The target is a DUF952 domain-containing protein from Dikarya, a group of fungi, and the sequence used here may be just one domain of it. The binder is a nanobody, numbered sequentially along its chain rather than by an antibody scheme.

The target's sequence is: MAEPDPLKPTYVYKLTPSTTPPPSPLPSILPVSPLDRSSGFIHLSTSLQVLNTLKFFFPSDPKVFVLRIPYSGDVEKNIRWEDPKAEVCGPRGGEGMFPHLYNGLKLGEDEVDSVRVLERDLDKEDGWEEALKNAEGWLVY

The starting nanobody is: DVQLQESGGGLVQAGGSLRLSCAASGSVDSFSVMGWWRQAPGKEREFVARILRNGETDLADSVKGRFTISIDSAENTLALQMNRLKPEDTAVYYCFAWGRGVYWGQGTQVTVSS

Here is the predicted structure of the unmutated complex.
Amino acid sequence: MAEPDPLKPTYVYKLTPSTTPPPSPLPSILPVSPLDRSSGFIHLSTSLQVLNTLKFFFPSDPKVFVLRIPYSGDVEKNIRWEDPKAEVCGPRGGEGMFPHLYNGLKLGEDEVDSVRVLERDLDKEDGWEEALKNAEGWLVY
Amino acid sequence: DVQLQESGGGLVQAGGSLRLSCAASGSVDSFSVMGWWRQAPGKEREFVARILRNGETDLADSVKGRFTISIDSAENTLALQMNRLKPEDTAVYYCFAWGRGVYWGQGTQVTVSS
Repeated sequence: MAEPDPLKPTYVYKLTPSTTPPPSPLPSILPVSPLDRSSGFIHLSTSLQVLNTLKFFFPSDPKVFVLRIPYSGDVEKNIRWEDPKAEVCGPRGGEGMFPHLYNGLKLGEDEVDSVRVLERDLDKEDGWEEALKNAEGWLVY
Repeated sequence: DVQLQESGGGLVQAGGSLRLSCAASGSVDSFSVMGWWRQAPGKEREFVARILRNGETDLADSVKGRFTISIDSAENTLALQMNRLKPEDTAVYYCFAWGRGVYWGQGTQVTVSS
């Protein structure tokens, strides 16, 4: 039996601001963020990267939508593990390597298996840390 | 490794302006996010402003319309222009960056007298 690869995630995550809530039910293709459009790929996070994404991309948001995406099939095949500039490809799950989805900016009902809302107290410095405690069983590596 | 160094803090009267700069040892273009946080005496650290690689900005409600964040790629610096300063803006201002890791500067004091 092959040993499990501890660096292979089960899921990757897309975070979207409360000002652009994902439609319910999810469409086949969600609106593309300006950052994803200018980059040419969808920016994703592993469960270990979600806290920093919340703190530094969404520091003024009282809530954020998190879309959970199985790391398998076409998603897995089209993910490159890259530094933030997408100039260096590195090992899957490596430090400073981020999952970037190169599938023509398609993200929707076919990719996403679950959506969760994270809410935090804007008056607390550790507000996102507290919000993530409520999602521990859902935020699986 | 990346080092960040703030400058431009000081004492200013209410209604005045200051411009903070943050010099990075690596390229400012290599970070996904750069920004500023601040901490007043006896208070928790709070968000001020951040800028993304594509130029998108976000600012705390308390500073919108008064502060502007920008990147100067030629000087390899992050800047925070602070106008119409209030005593409530008195704090230590920290530069931060997130790229491969999370980096913080040592902080620069801004004091706004009434």

The target's site includes helical residues such as Pro34, Leu35, Asn52, Phe56 and Phe57, a strand bearing Phe98, and loops carrying Pro59, Ser60, Pro84 and Glu125. Every structure and outcome here is computed, and none has been measured. Each round makes one mutation in the template, the best design so far, and is judged against it.

What happens if we change Val33 to Arg in the nanobody's CDR1? Predicted affinity decreases sharply. Valine sits against the target's Phe56 and Phe57, whereas the arginine variant cannot be placed reliably. A long, charged side chain probably fits poorly where a compact, nonpolar one meets these rings.

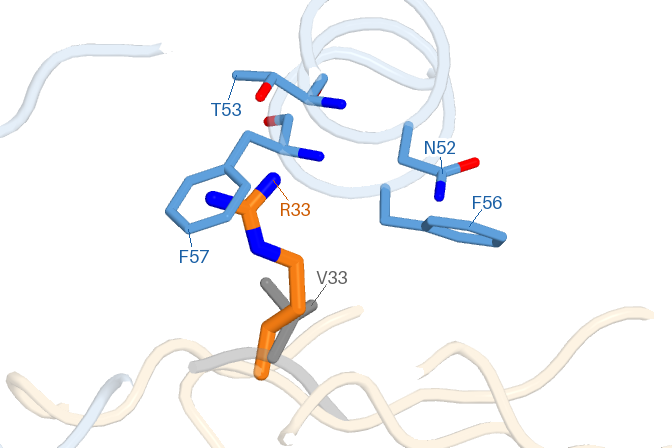
Val33 to Arg, overlaid on the template's pose near target Asn52, Thr53, Phe56 and Phe57, with the old side chain gray, the new one orange and target residues blue. Throughout, dashed lines are the polar contacts of just the one model drawn; a bond that most other predictions lack is treated as absent in the text.

And Glu56 to Tyr, in CDR2? The variant comes out far behind in the prediction. The glutamate rests on the target's Pro34, and with tyrosine no dependable binding mode emerges. Aromatic rings often stack well on proline, but here the bulk or the lost charge may outweigh that.

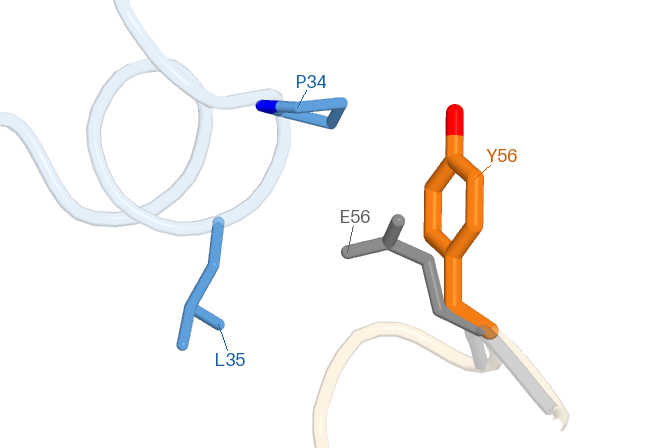
Glu56 to Tyr, overlaid on the template's pose beside target Pro34 and Leu35.

How does Gly99 to Arg fare in CDR3? It brings a large predicted loss. Glycine only grazes the target's Pro84 and Phe98, yet replacing it leaves the complex uncertain. Perhaps the loop needs glycine's small size or backbone freedom.

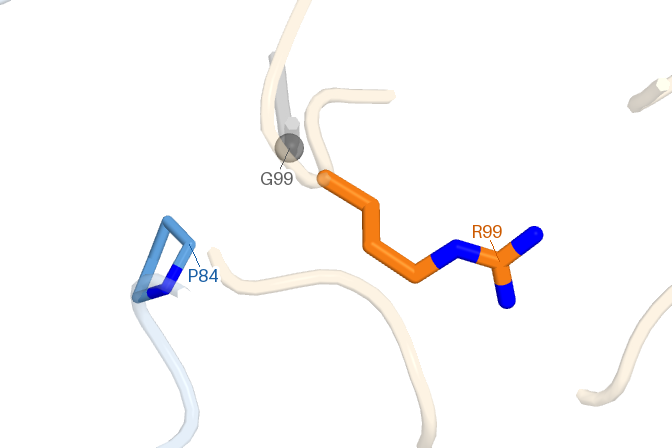
Gly99 to Arg, shown with target Pro84.

Back in CDR2, what does Leu52 to Tyr do? The nanobody is predicted to bind much worse. Leucine lies against the target's Phe57, and the tyrosine variant finds no convincing position on the target. A longer, stiffer side chain may not fit the same space.

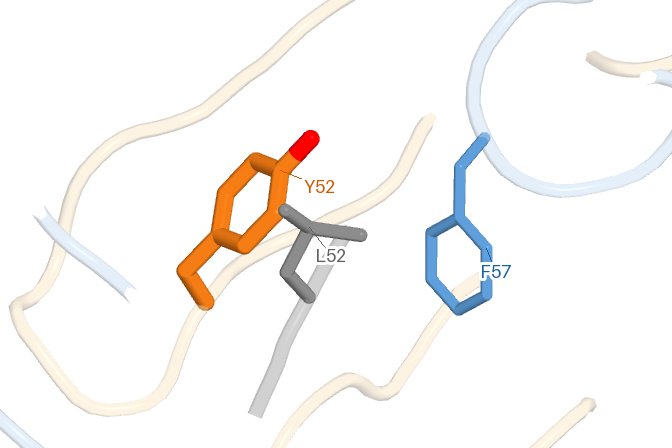
Leu52 to Tyr, shown with target Phe57.

What about Ser32 to Gln, in CDR1? Predicted affinity increases. Serine touches the target's Phe57, and glutamine keeps that contact while reaching Pro84 as well. Its extra length plausibly lets it span the two while remaining polar. This variant becomes the template.

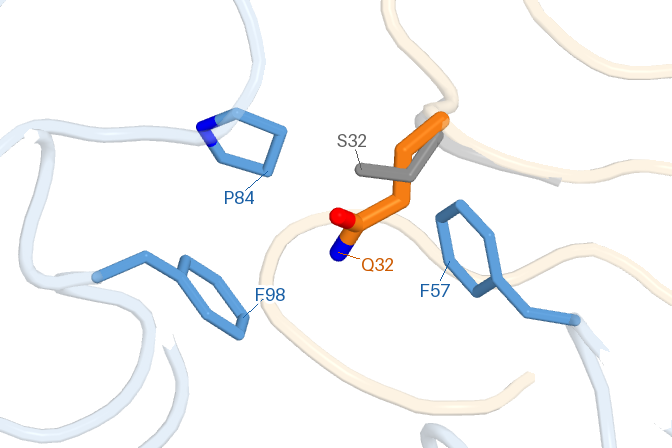
Ser32 to Gln, among target Phe57, Pro84 and Phe98.

Where does Gly101 to Asn, in CDR3, take us? It outperforms the template in silico. Glycine has no consistent partner on the target, and asparagine merely brushes the target's Glu95, so the contacts do little to explain the gain. An effect on loop shape is possible. Asn101 is carried forward alongside Gln32.

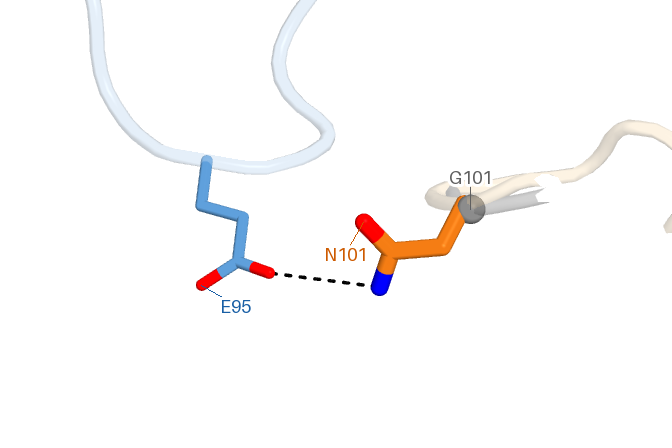
Gly101 to Asn, beside target Glu95.

Suppose we change Arg50 to Leu in CDR2: what follows? A steep predicted loss. Arginine donates a hydrogen bond to the backbone of the target's Phe57 and leans on Pro59, while the leucine variant has no trustworthy pose. Leucine is shorter and its side chain cannot make that bond, which suggests that arginine anchors this part of the interface.

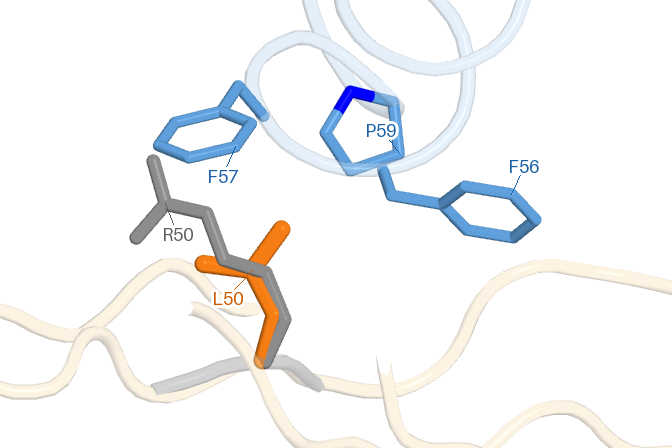
Arg50 to Leu, overlaid on the template's pose near target Phe56, Phe57 and Pro59.

Returning to CDR1, how does Gln32 to Leu compare? It underperforms badly in silico. Leucine retains glutamine's contacts with the target's Phe57 and Pro84 and adds Leu35 and His43, but the nanobody's framework Phe47 loses touch with target Ser60. Touching more residues is no guarantee of a better design. The position may prefer a polar side chain, or the branched leucine may shift how the nanobody sits.

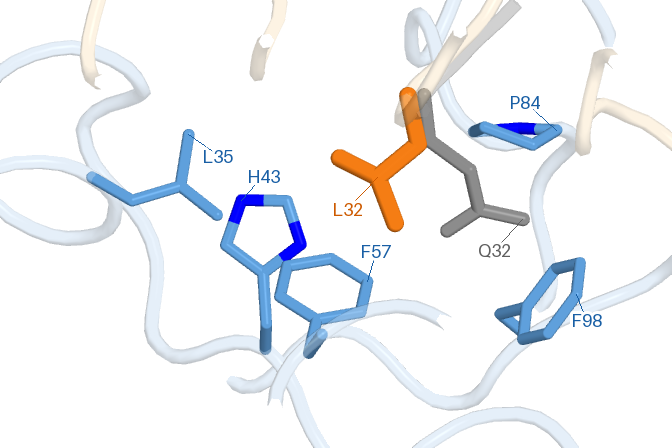
Gln32 to Leu, among target Leu35, His43, Phe57, Pro84 and Phe98.

What comes of Trp98 to Tyr, in CDR3? The variant comes out ahead in the prediction. Tryptophan nestles among the target's Asn52, Thr53, Phe56, Phe57 and Phe98. Tyrosine gives up Thr53 but holds the rest, and the nanobody's Arg100 now settles against target Pro84. The smaller ring may let the loop seat more comfortably. The template now carries Gln32, Tyr98 and Asn101.

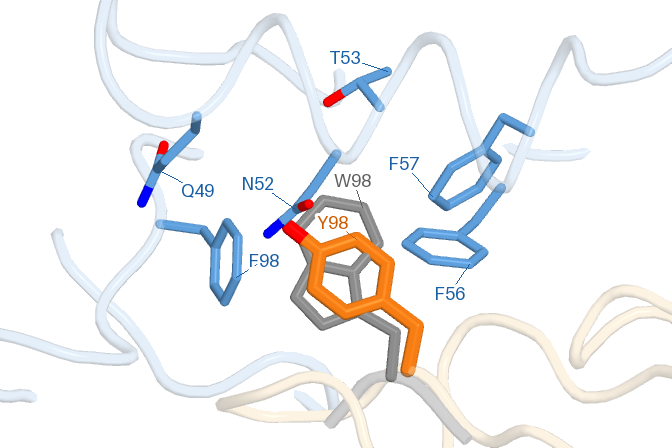
Trp98 to Tyr, surrounded by target Gln49, Asn52, Thr53, Phe56, Phe57 and Phe98.

How does the design respond to Asn54 to Asp in CDR2? Predicted affinity decreases. Both side chains contact the target's Leu35, but with aspartate the nanobody's Glu56 comes away from target Pro34. The shape hardly changes, so charge is the likely cause: it is unwelcome against leucine and may repel the nearby Glu56.

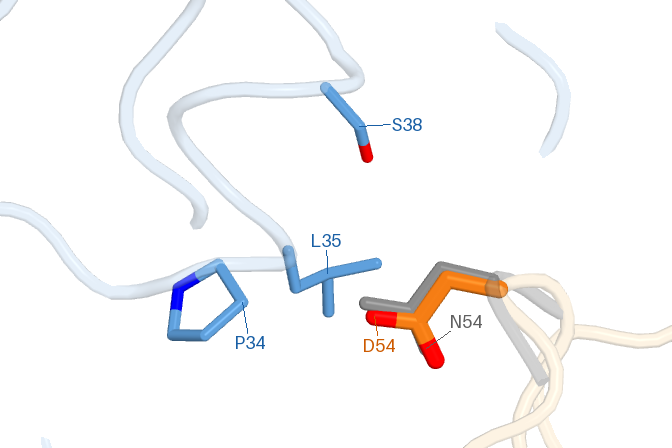
Asn54 to Asp, near target Pro34, Leu35 and Ser38.

And what of Val33 to Pro, in CDR1? It is predicted to bind worse. Proline still meets the target's Phe56 and Phe57, but other nanobody residues move. Gln32 trades target Pro84 for Leu35, Tyr98 leaves Phe56, and Arg100 leaves Pro84. Proline's constrained backbone may reshape CDR1 and disturb CDR3 beside it.

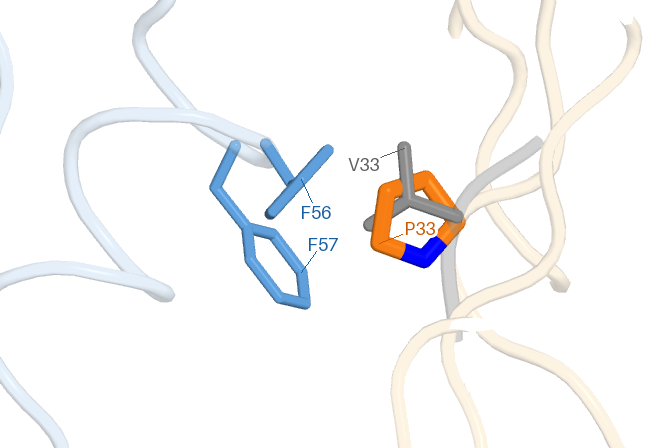
Val33 to Pro, against target Phe56 and Phe57.

What does Gly99 to Arg do in the present template? It comes out behind in the prediction, though by less than it did against the starting design. Like glycine, arginine makes only glancing contact with the target's Pro84 and Phe98, and the nanobody's Tyr98 now parts from target Phe98. The added side chain seems to displace its neighbor while offering little in return.

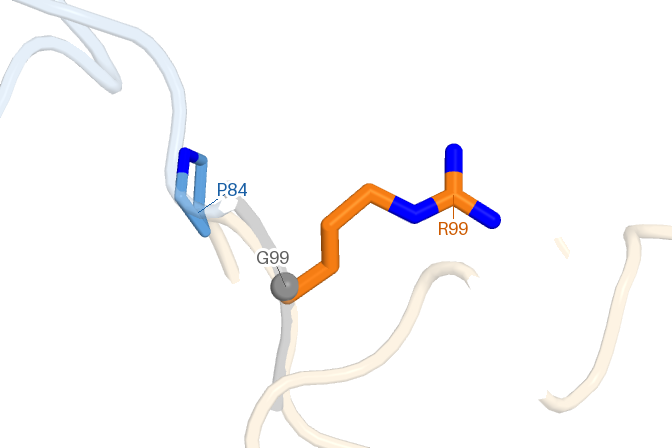
Gly99 to Arg in the updated template, shown with target Pro84.

At the same position, how about Gly99 to Tyr? Predicted affinity decreases markedly. Tyrosine goes well beyond glycine's light touch, hydrogen bonding to the target's Asp83 and lying against Pro84 and Lys85. Elsewhere, the nanobody's Arg45 swaps its backbone hydrogen bond to target Glu125 for a salt bridge, Tyr98 loses target Phe98, and framework Trp104 loses target Phe56. As with arginine, bulk here appears to come at the expense of the aromatic packing.

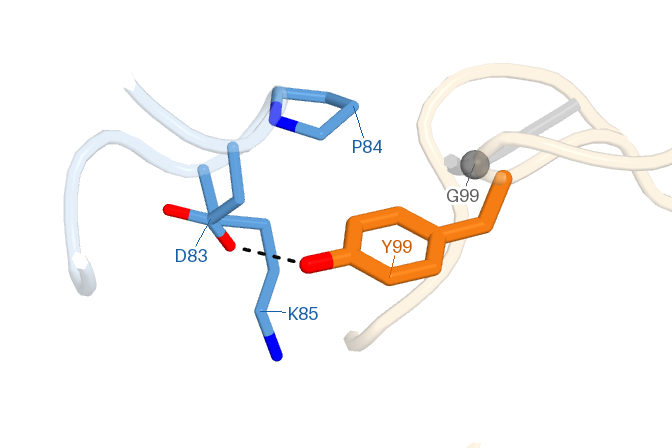
Gly99 to Tyr, with target Asp83, Pro84 and Lys85.

One residue earlier in CDR3, what is the effect of Tyr98 to Asn? It is a large predicted loss. Tyrosine fits against the target's Asn52, Phe56, Phe57 and Phe98, whereas the asparagine variant has no well-defined placement. A short amide presumably leaves much of this aromatic pocket empty.

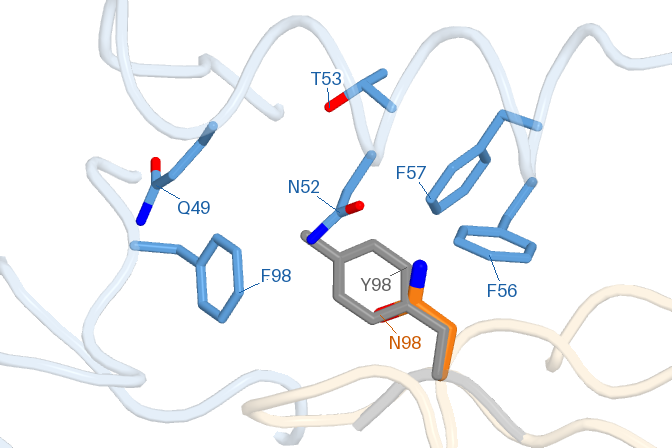
Tyr98 to Asn, overlaid on the template's pose among target Gln49, Asn52, Thr53, Phe56, Phe57 and Phe98.

What if we change Arg100 to Tyr, also in CDR3? The design is predicted to bind far worse. Arginine lies along the target's Pro84 and Gly96. Tyrosine meets Asp83 and Met97 instead, and the nanobody's Asn54 lets go of target Leu35. Arginine's flexibility may suit this spot, as may its charge, given the target's acidic residues nearby, although no salt bridge is modelled here.

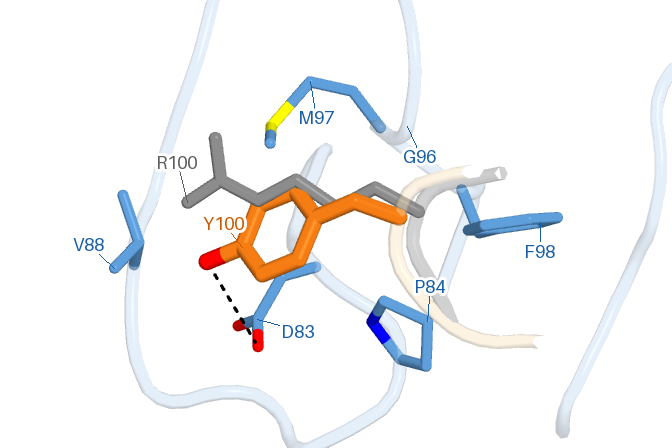
Arg100 to Tyr, among target Asp83, Pro84, Val88, Gly96, Met97 and Phe98.

How does Tyr98 to Gln turn out? It comes out well behind in the prediction. The nanobody can no longer be positioned with any certainty once the ring against the target's phenylalanines is gone. Glutamine reaches farther than asparagine, but it too lacks the broad, flat face that this pocket seems to need.

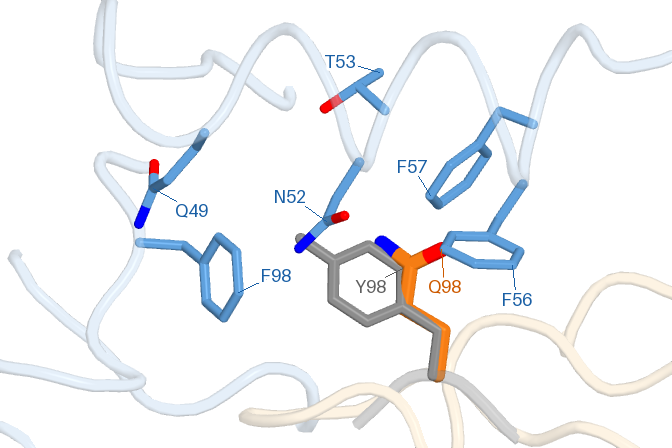
Tyr98 to Gln, overlaid on the template's pose among target Gln49, Asn52, Thr53, Phe56, Phe57 and Phe98.

And Tyr98 to Leu? Predicted affinity decreases steeply. Where tyrosine sits securely among the target's rings, leucine yields no credible complex. Being hydrophobic is apparently not enough without the reach and shape of a ring.

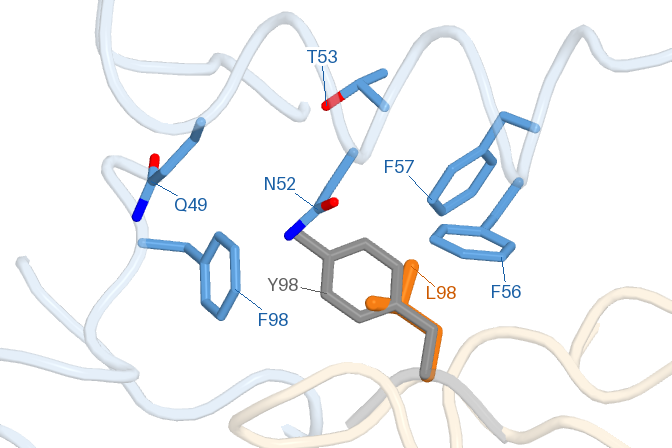
Tyr98 to Leu, overlaid on the template's pose among target Gln49, Asn52, Thr53, Phe56, Phe57 and Phe98.

What, then, does Tyr98 to Phe give? It underperforms by a wide margin in silico. Phenylalanine touches the same target residues as tyrosine, Asn52, Phe56, Phe57 and Phe98, while the nanobody's Arg100 slides from target Pro84 to Asp83. These contacts hardly account for so large a drop. Tyrosine and tryptophan both carry a polar group on the ring, which may matter beside the target's Asn52, but no hydrogen bond is seen to confirm this.

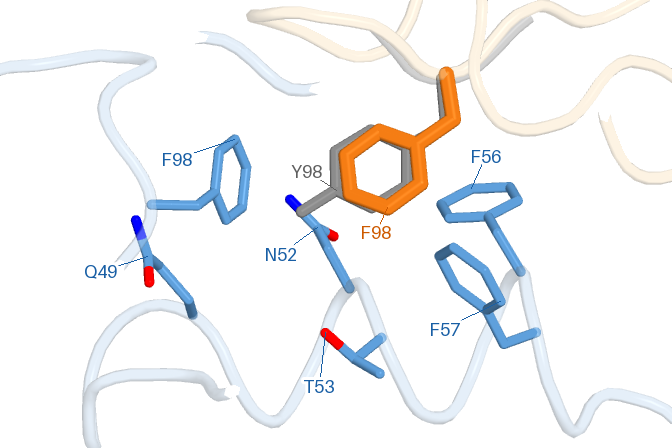
Tyr98 to Phe, surrounded by target Gln49, Asn52, Thr53, Phe56, Phe57 and Phe98.

The best design overall combines Ser32 to Gln, Trp98 to Tyr and Gly101 to Asn. It is predicted to bind far better than the starting nanobody, and its interface is modelled with confidence.

Its sequence is: DVQLQESGGGLVQAGGSLRLSCAASGSVDSFQVMGWWRQAPGKEREFVARILRNGETDLADSVKGRFTISIDSAENTLALQMNRLKPEDTAVYYCFAYGRNVYWGQGTQVTVSS

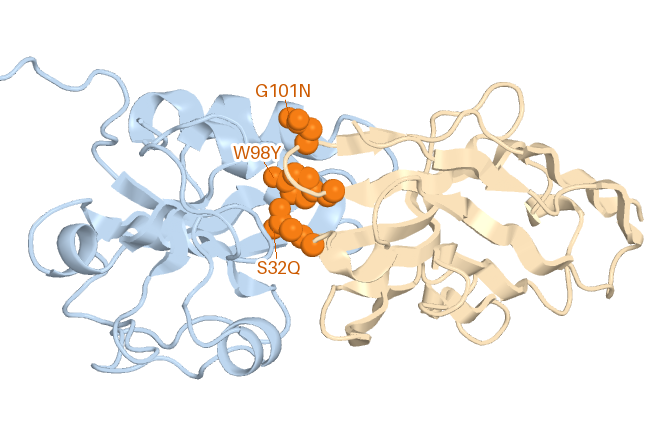
The whole final complex, with the target pale blue, the nanobody pale orange and the side chains that differ from the start as orange spheres.

So what does this target want from a binder? The predictions favor close packing around its Phe56 and Phe57. On the nanobody, that means a polar aromatic at position 98, preferably tyrosine, with compact valine at 33 and leucine at 52. Phe96, Val102 and Trp104 also cover target Phe56, though they remain untested, as do the framework contacts with target Glu125. Around this core, the predictions favor arginine at 50 to bond with the target's backbone, glutamine at 32 and arginine at 100 to reach target Pro84, glycine at 99, glutamate at 56, and asparagine at 54 and 101.

They disfavor arginine or proline at nanobody position 33, leucine at 32 or 50, a negative charge at 54, tyrosine at 52, 56 or 100, bulk at 99, and phenylalanine or the nonaromatic residues tried at 98. Above all, they favor preserving the packing on the target's phenylalanines over adding contacts at its edge.